# Swaps on a minibinder for a carboxymuconolactone decarboxylase family protein

A phenylalanine on a helix is the landmark of this site. Several binder side chains converge on its ring, and greasy target residues flank it along a mostly helical surface. The target is a carboxymuconolactone decarboxylase family protein from Acetobacteraceae, and the sequence shown may be one domain of it. The binder is a minibinder of 87 residues. The structures and the binding outcomes on this page are all computed; none has been measured.

Target sequence: MWTREGLDQPRRSLITMTIMVALRQPHEFGLHMNFALDHGMPLREIEEALIQMLPYVGFPAISSVMPVATKIVAERGLDKKTDYAGHRGLL

Starting binder sequence: SERVEELKKIIERKLREFKRELDKVLEAAGGNEEMKSQVRSLRQMANDFAKNLAELVEEDDNVDEDVIDLFFDFLRRLLRAVIERFQ

Structure prediction before any mutation:
Amino acid sequence: MWTREGLDQPRRSLITMTIMVALRQPHEFGLHMNFALDHGMPLREIEEALIQMLPYVGFPAISSVMPVATKIVAERGLDKKTDYAGHRGLL
Amino acid sequence: SERVEELKKIIERKLREFKRELDKVLEAAGGNEEMKSQVRSLRQMANDFAKNLAELVEEDDNVDEDVIDLFFDFLRRLLRAVIERFQ
């Protein structure tokens, strides 16, 4: 499945994470967030995907995955200053 | 512990600051009930998030001020996205 031609792994990961948010599956979201990060997806892209899906899935769905997302960020040491260069402390 | 209490104070301060931003957006929204509904939903999300974050600070030494800042920065980006949809 993940190696089929026609769609690359990062795009497959974004689809999968979006579905897990919509289905309120925070454990599965966390597995696929870790998979995406392991394969080089920047945290900023995951955040932008959450923002993008908001008008469709609603705030409760986003809120349901925030604890697991926070824990992953903390455990990996994804500081917004050093490993998140695109943010440079601006917002 | 001293670390946990300090981080909880930071969470409370950042939540209060974010809520002041939400109040300004609610006032500016006027009669736009859909926009106001979205801002109220974001307020509830911010409350729930701050509570969960305070619990995580007690459970996980890796949750520090930088992690707290990151997620309040994310909340501000959500607010900006809400505002932009109604402009």

The landmark is target Phe59. Around it lie target Leu50, Ile51, Ile62, Met66 and Thr70, a surface that favors nonpolar partners. Charge borders this patch: target Glu47 on one side, Glu75 and Asp79 on another, with target Arg44 close to Glu47.

The starting binder meets the site with helix 2, the loop after it, and helix 3. Binder Ser41, Leu42 and Met45 on helix 2 reach Phe59. On helix 3, binder Phe71 and Phe74 cover the greasy middle, while binder Arg77 pairs with Glu47. Several binder acids, including Asp60, Asp64 and Asp66, sit near target acids, which is unfavorable on charge grounds. Each mutant below is compared with the parent, meaning the best design so far.

## p.Arg85Tyr

Annotation for the binder: p.Arg85Tyr is predicted to make it bind the target worse. The parent stays as it is. Position 85 is near the end of helix 3, where the parent's arginine only grazes target Pro55. The tyrosine makes no steady contact with the target at all. The swap removes a positive charge and a slight touch, and either loss may contribute, though so small a contact explains little by itself.

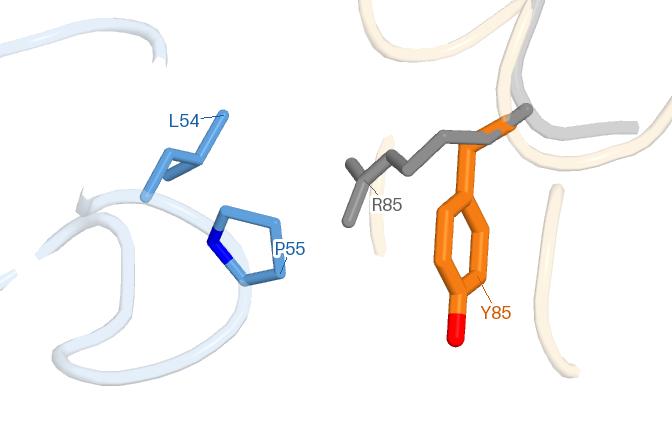
Close-up of p.Arg85Tyr, with the old side chain in gray, the new one in orange and target residues Leu54 and Pro55 in blue. In every panel, a dashed line is a polar contact in that particular model; the text goes by what most predictions agree on, which may be fewer bonds.

## p.Leu78Phe

Mutant p.Leu78Phe; the target binding is predicted to be diminished, so the parent is kept. Binder Leu78, on helix 3, rests against target Ile51. The phenylalanine touches far more of the greasy patch: Leu50, Ile51, Leu54, Phe59 and Ile62. More contact does not bring a better prediction here. A likely reason is size, since the larger ring may be harder to accommodate than leucine.

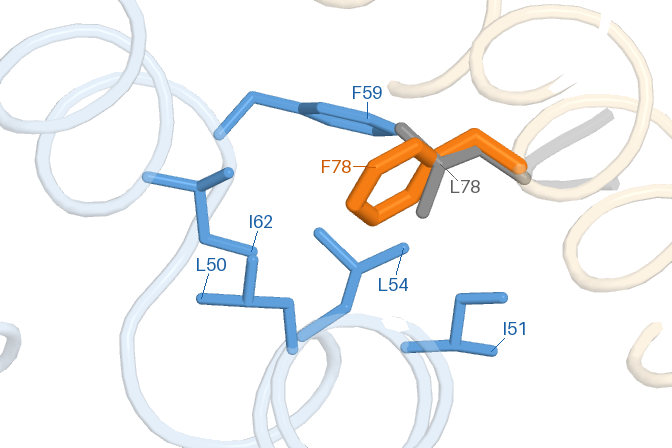
Close-up of p.Leu78Phe with target residues Leu50, Ile51, Leu54, Phe59 and Ile62.

## p.Leu42Tyr

p.Leu42Tyr: a much worse binder, by prediction. The parent is unchanged. Binder Leu42 sits on helix 2 against target Phe59, and the tyrosine keeps that same contact. The contact list therefore does not account for so large a drop. Tyrosine is bigger than leucine and carries a polar hydroxyl, and one or both may suit this nonpolar spot poorly.

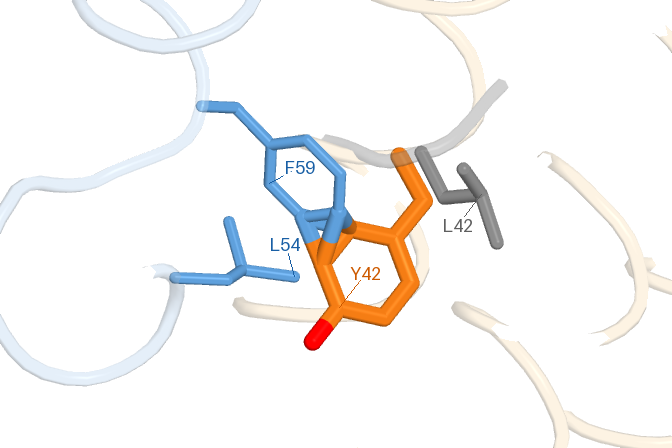
Close-up of p.Leu42Tyr with target residues Leu54 and Phe59.

## p.Ser41Ile/p.Phe74Ile

p.Ser41Ile/p.Phe74Ile likely makes the binder, relative to the parent, a far looser binder, and neither swap is carried forward. In the parent, Ser41 on helix 2 touches target Phe59, and Phe74 on helix 3 spans target Glu47, Leu50, Ile51 and Met66. The model gives no reliable placement for the mutant, so its new contacts cannot be read. Isoleucine is smaller than phenylalanine and has no ring, which may leave the patch at position 74 underfilled. Because the swaps come together, the loss cannot be assigned to either one.

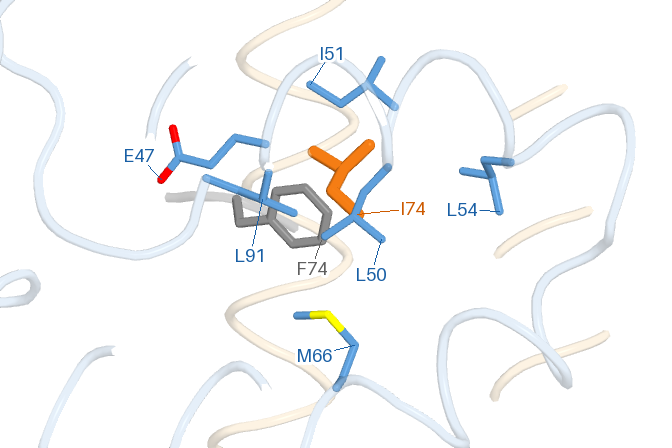
Close-up of p.Phe74Ile with target residues Glu47, Leu50, Ile51, Leu54, Met66 and Leu91.

## p.Phe74Arg/p.Val82Trp

Binding-wise, the p.Phe74Arg/p.Val82Trp variant is predicted to be severely impaired, and the parent stands. Both positions are on helix 3. Phe74 covers target Glu47, Leu50, Ile51 and Met66, whereas Val82 only brushes target Phe59. Again the model cannot settle on a dependable complex. Arginine could in principle attract Glu47, but it would also put a charge where the neighbors are mostly nonpolar, a plausible cost. How much the bulky tryptophan adds to the loss remains unknown.

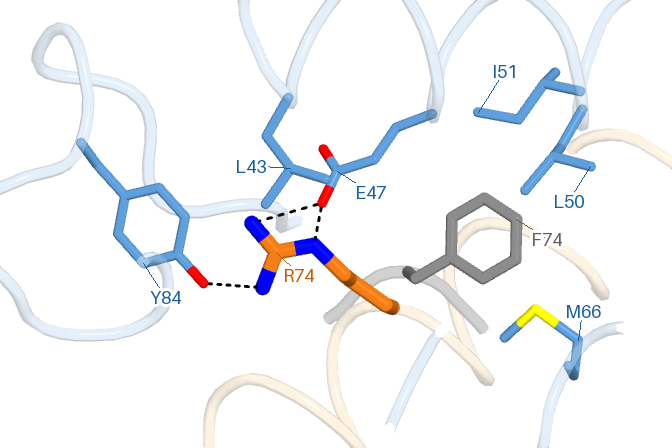
Close-up of p.Phe74Arg with target residues Leu43, Glu47, Leu50, Ile51, Met66 and Tyr84.

## p.Leu53His

In the p.Leu53His variant, recognition of the target is predicted to be about equal to that of the parent, which is retained. Binder Leu53, on helix 2, comes only lightly against target Thr70. The histidine makes fuller contact with Thr70 and adds a hydrogen bond to it. Thr70 has both a methyl and a hydroxyl group, so it can plausibly suit either a greasy or a polar partner. The extra bond brings no predicted advantage.

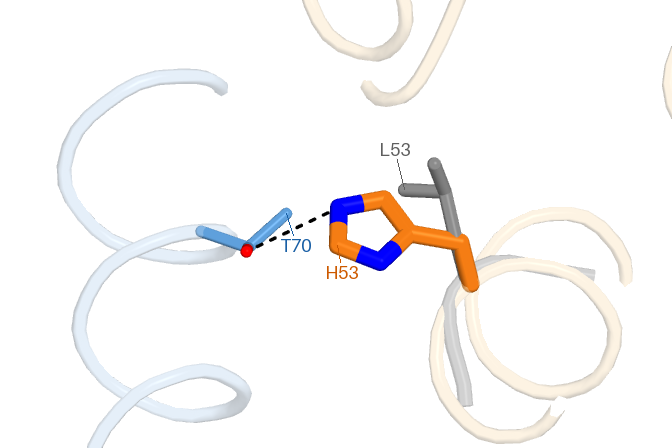
Close-up of p.Leu53His with target residue Thr70.

## p.Asp48Arg/p.Phe74Leu

Annotation for the binder: p.Asp48Arg/p.Phe74Leu is predicted to make it bind the target worse, and the parent is kept. On helix 2, Asp48 lies lightly against target Ser63, and the arginine that replaces it forms a hydrogen bond there. On helix 3, the leucine at position 74 still meets target Ile51 and Met66 but gives up Glu47 and Leu50. Binder Leu78 and Val82 both pick up contact with target Phe59. The smaller side chain at 74 may cover the patch less completely, although the pairing prevents a firm assignment.

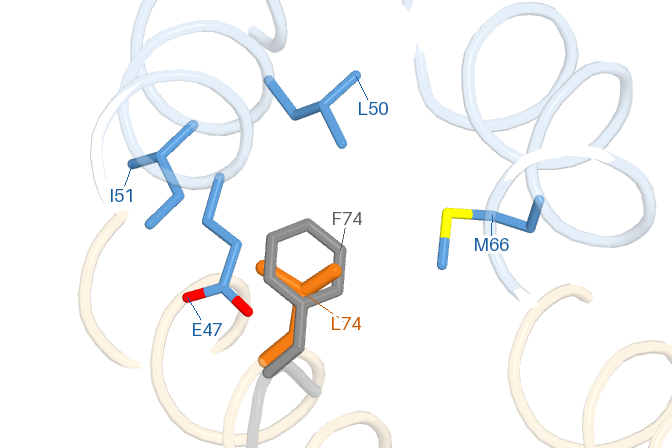
Close-up of p.Phe74Leu with target residues Glu47, Leu50, Ile51 and Met66.

## p.Val67Glu/p.Arg76Met

Mutant p.Val67Glu/p.Arg76Met; the target binding is predicted to be more or less preserved. The parent stays in place. Binder Val67, at the start of helix 3, rests on target Ala74; the glutamate has only light touches with Val73, Ala74, Gly77 and Leu78. Position 76 has no steady target contact before or after. Elsewhere, binder Phe49 gains Thr70 and Val82 gains Phe59, while Leu56 and Asn62 lose their contacts with Thr70 and Ala74. These gains and losses may roughly offset one another.

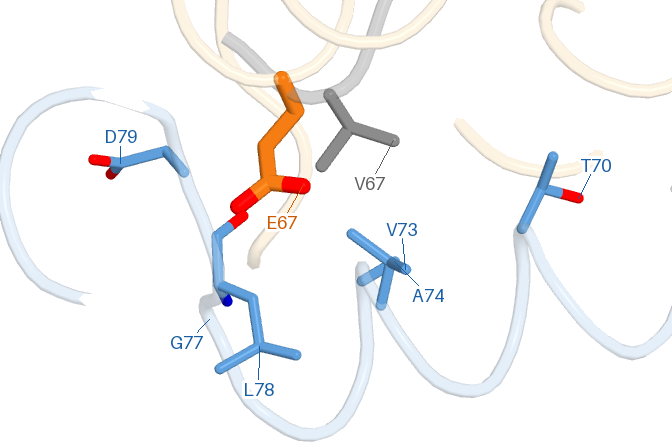
Close-up of p.Val67Glu with target residues Thr70, Val73, Ala74, Gly77, Leu78 and Asp79.

## p.Phe49Leu

p.Phe49Leu: a better binder, by prediction, and the new parent. Position 49 is on helix 2, where the phenylalanine sits against target Met66. The leucine touches Met66 and Thr70 only lightly. Binder Val82 now meets target Phe59, but Asn62 and Val67 both lose contact with Ala74. Contacts alone do not explain the gain. Leucine's smaller size may ease the fit between the helices and the target, an inference the model does not prove.

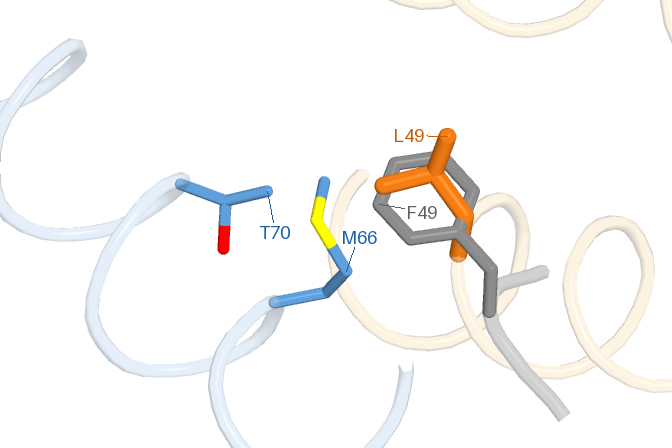
Close-up of p.Phe49Leu with target residues Met66 and Thr70.

## p.Val82Ala

p.Val82Ala likely makes the binder, relative to the parent, a looser binder, so valine stays. In this parent, binder Val82 on helix 3 packs against target Phe59. Alanine is too short to keep a steady contact with the target. Binder Met45 gains Ser63, but that does not rescue the prediction. The probable reason is simple: less nonpolar surface is left to cover the Phe59 ring.

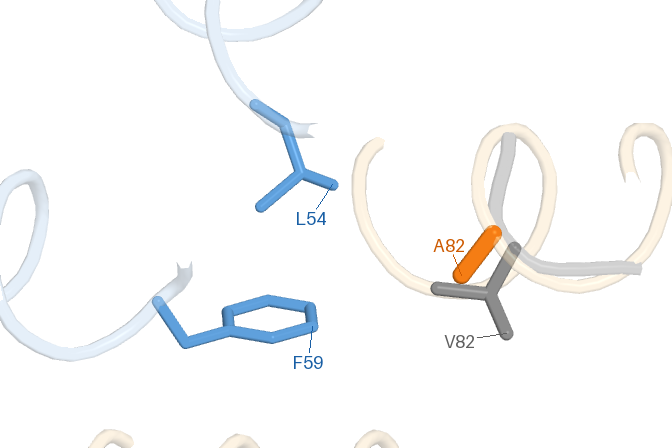
Close-up of p.Val82Ala with target residues Leu54 and Phe59.

## p.Asp66Gly/p.Arg77Tyr

Binding-wise, the p.Asp66Gly/p.Arg77Tyr variant is predicted to be improved, and both swaps enter the new parent. Asp66 opens helix 3 close to target Asp79. The glycine there makes a hydrogen bond from its backbone to target Arg88. Further along the helix, Arg77 gives up its salt bridges with target Glu47 and Glu48. The tyrosine in its place lies against Ile51, Gly89, Leu90 and Leu91, and its side chain hydrogen-bonds to the backbone of Gly89 and Leu90. Removing an acid from beside Asp79 may help, but this mutant alone cannot show which swap matters.

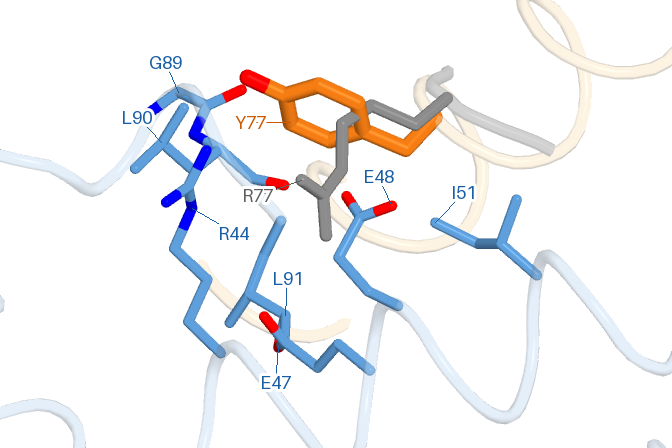
Close-up of p.Arg77Tyr with target residues Arg44, Glu47, Glu48, Ile51, Gly89, Leu90 and Leu91.

## p.Phe71Tyr

In the p.Phe71Tyr variant, recognition of the target is predicted to be far poorer than in the parent, which is kept. Binder Phe71, in the middle of helix 3, lies against target Met66. The model offers no trustworthy pose for the mutant, so the tyrosine's own contacts are unknown. The two side chains differ by a single hydroxyl. Its polarity beside a nonpolar methionine is the likeliest problem.

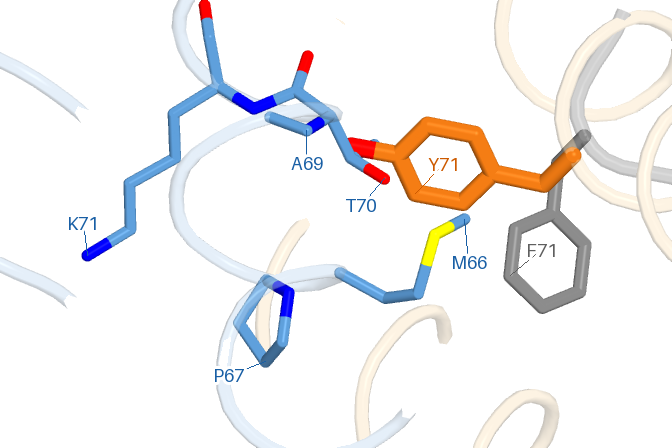
Close-up of p.Phe71Tyr, the variant laid onto the earlier design's pose, with target residues Met66, Pro67, Ala69, Thr70 and Lys71.

## p.Arg85Leu

Annotation for the binder: p.Arg85Leu is predicted to make it bind the target much worse. Arginine remains in the parent. In this parent, Arg85 packs against target Pro55, and the leucine does the same. Phe71 even gains Thr70 and Val73, while Leu49 loses Met66 and Pro67. Nothing in these contacts accounts for so large a drop. What leucine shares with the earlier tyrosine is the absence of arginine's positive charge, which may matter here.

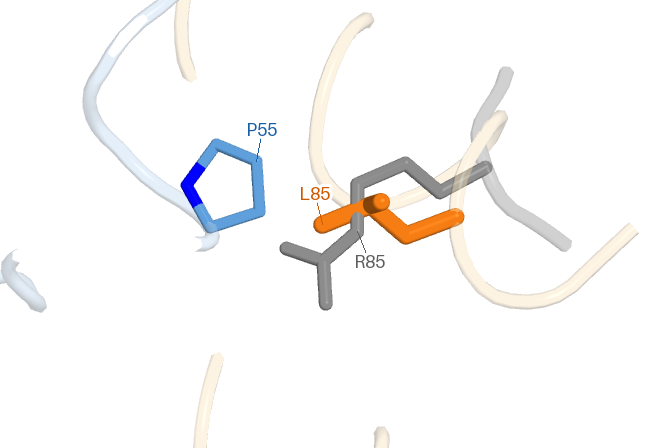
Close-up of p.Arg85Leu with target residue Pro55.

## p.Tyr77Arg

Mutant p.Tyr77Arg; the target binding is predicted to be enhanced, and this becomes the parent. The swap restores the starting residue at position 77 while Gly66 stays. The tyrosine's contacts with target Gly89 and Leu91 go, as do its hydrogen bonds to the backbone of Gly89 and Leu90. The arginine touches Glu47, Ile51 and Leu90, and forms salt bridges with Glu47 and Glu48. Opposite charges probably explain the preference.

The result also clarifies the earlier pair. This mutant differs from the p.Phe49Leu parent only by Gly66, and it is predicted to be better, so the glycine appears to help without Tyr77.

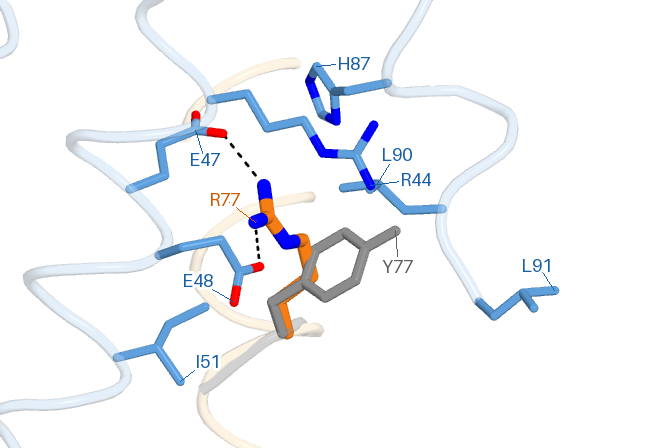
Close-up of p.Tyr77Arg with target residues Arg44, Glu47, Glu48, Ile51, His87, Leu90 and Leu91.

## p.Met45Phe

p.Met45Phe: practically no change in binding, by prediction, and methionine stays in the parent. Position 45 is on helix 2, and both side chains meet the same target residues: Phe59, Ile62, Ser63 and Met66. Farther away, binder Asp73 gains a salt bridge with target Lys80, while Gln38 loses Phe59 and Asn62 loses Ala74. Both side chains are large and nonpolar, which probably explains why they are interchangeable here.

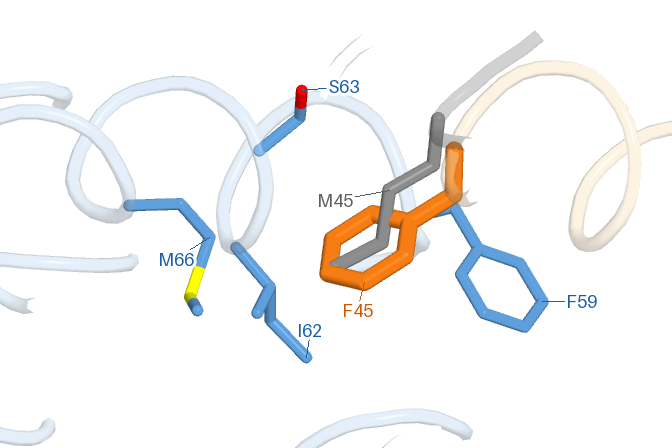
Close-up of p.Met45Phe with target residues Phe59, Ile62, Ser63 and Met66.

## p.Gly66Tyr

p.Gly66Tyr likely makes the binder, relative to the parent, a looser binder, so the glycine is kept. Gly66 barely meets target Asp79, whereas the tyrosine packs against target Lys80. Nearby, Asp60, Asn62 and Val63 gain contacts with Ala74, but Met45 loses Ser63 and Asn52 loses Pro67. The added local contact does not pay off in the prediction. A large side chain may simply crowd this spot.

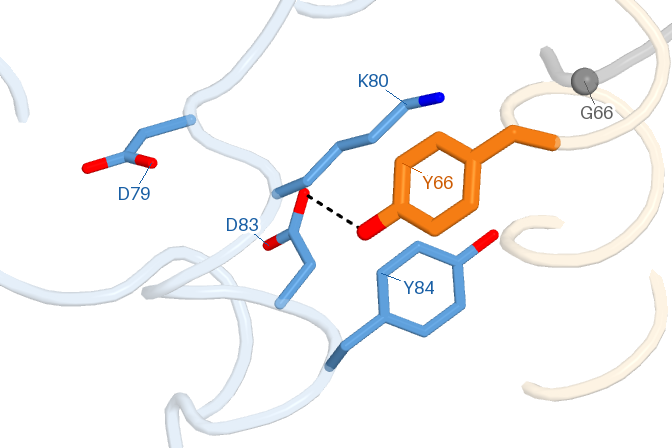
Close-up of p.Gly66Tyr with target residues Asp79, Lys80, Asp83 and Tyr84.

## The best design

The best design is the parent left standing after p.Gly66Tyr. It differs from the starting binder by p.Phe49Leu and p.Asp66Gly, and it is predicted to bind far better. The model places its interface with confidence.

Final binder sequence: SERVEELKKIIERKLREFKRELDKVLEAAGGNEEMKSQVRSLRQMANDLAKNLAELVEEDDNVDEGVIDLFFDFLRRLLRAVIERFQ

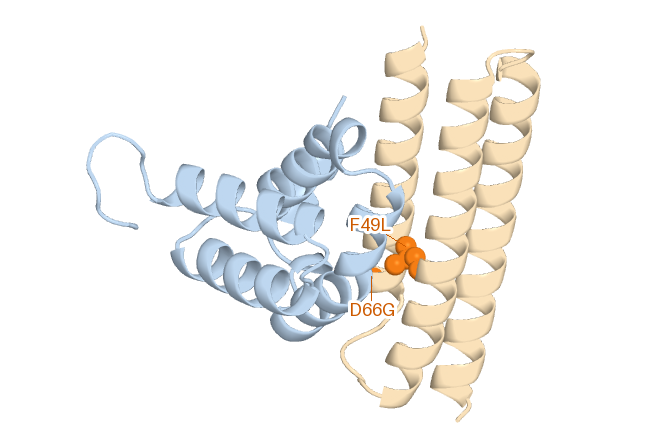
The whole final complex, with the target in pale blue, the binder in pale orange and the side chains that differ from the start as orange spheres.

## What this target wants from a binder

The predictions favor a nonpolar core on two helices. On helix 2, Leu42 and Met45 cover target Phe59. Leucine is much preferred to tyrosine at 42, while methionine and phenylalanine serve about equally at 45. Leucine is favored over phenylalanine at 49, and position 53 accepts leucine or histidine.

On helix 3, Phe71 should remain a plain phenylalanine, since adding a hydroxyl is predicted to be very costly. Phe74 also looks important: isoleucine, arginine and leucine all accompany losses there, but always alongside a second swap. Leucine is preferred to phenylalanine at 78, and valine to alanine at 82.

Charge matters at the edges. Arginine at 77 suits target Glu47 and Glu48 better than tyrosine does. Arginine is also favored over tyrosine and leucine at 85, though the contacts do not fully show why. Near target Asp79, glycine at 66 is predicted to beat both aspartate and tyrosine, so avoiding an acid is not enough; small size seems to count too. Position 67 may tolerate glutamate, as tested together with a swap at 76.

The broad cautions are to keep polar groups out of the greasy center, and not to assume that a bigger side chain or a longer list of contacts means a better binder.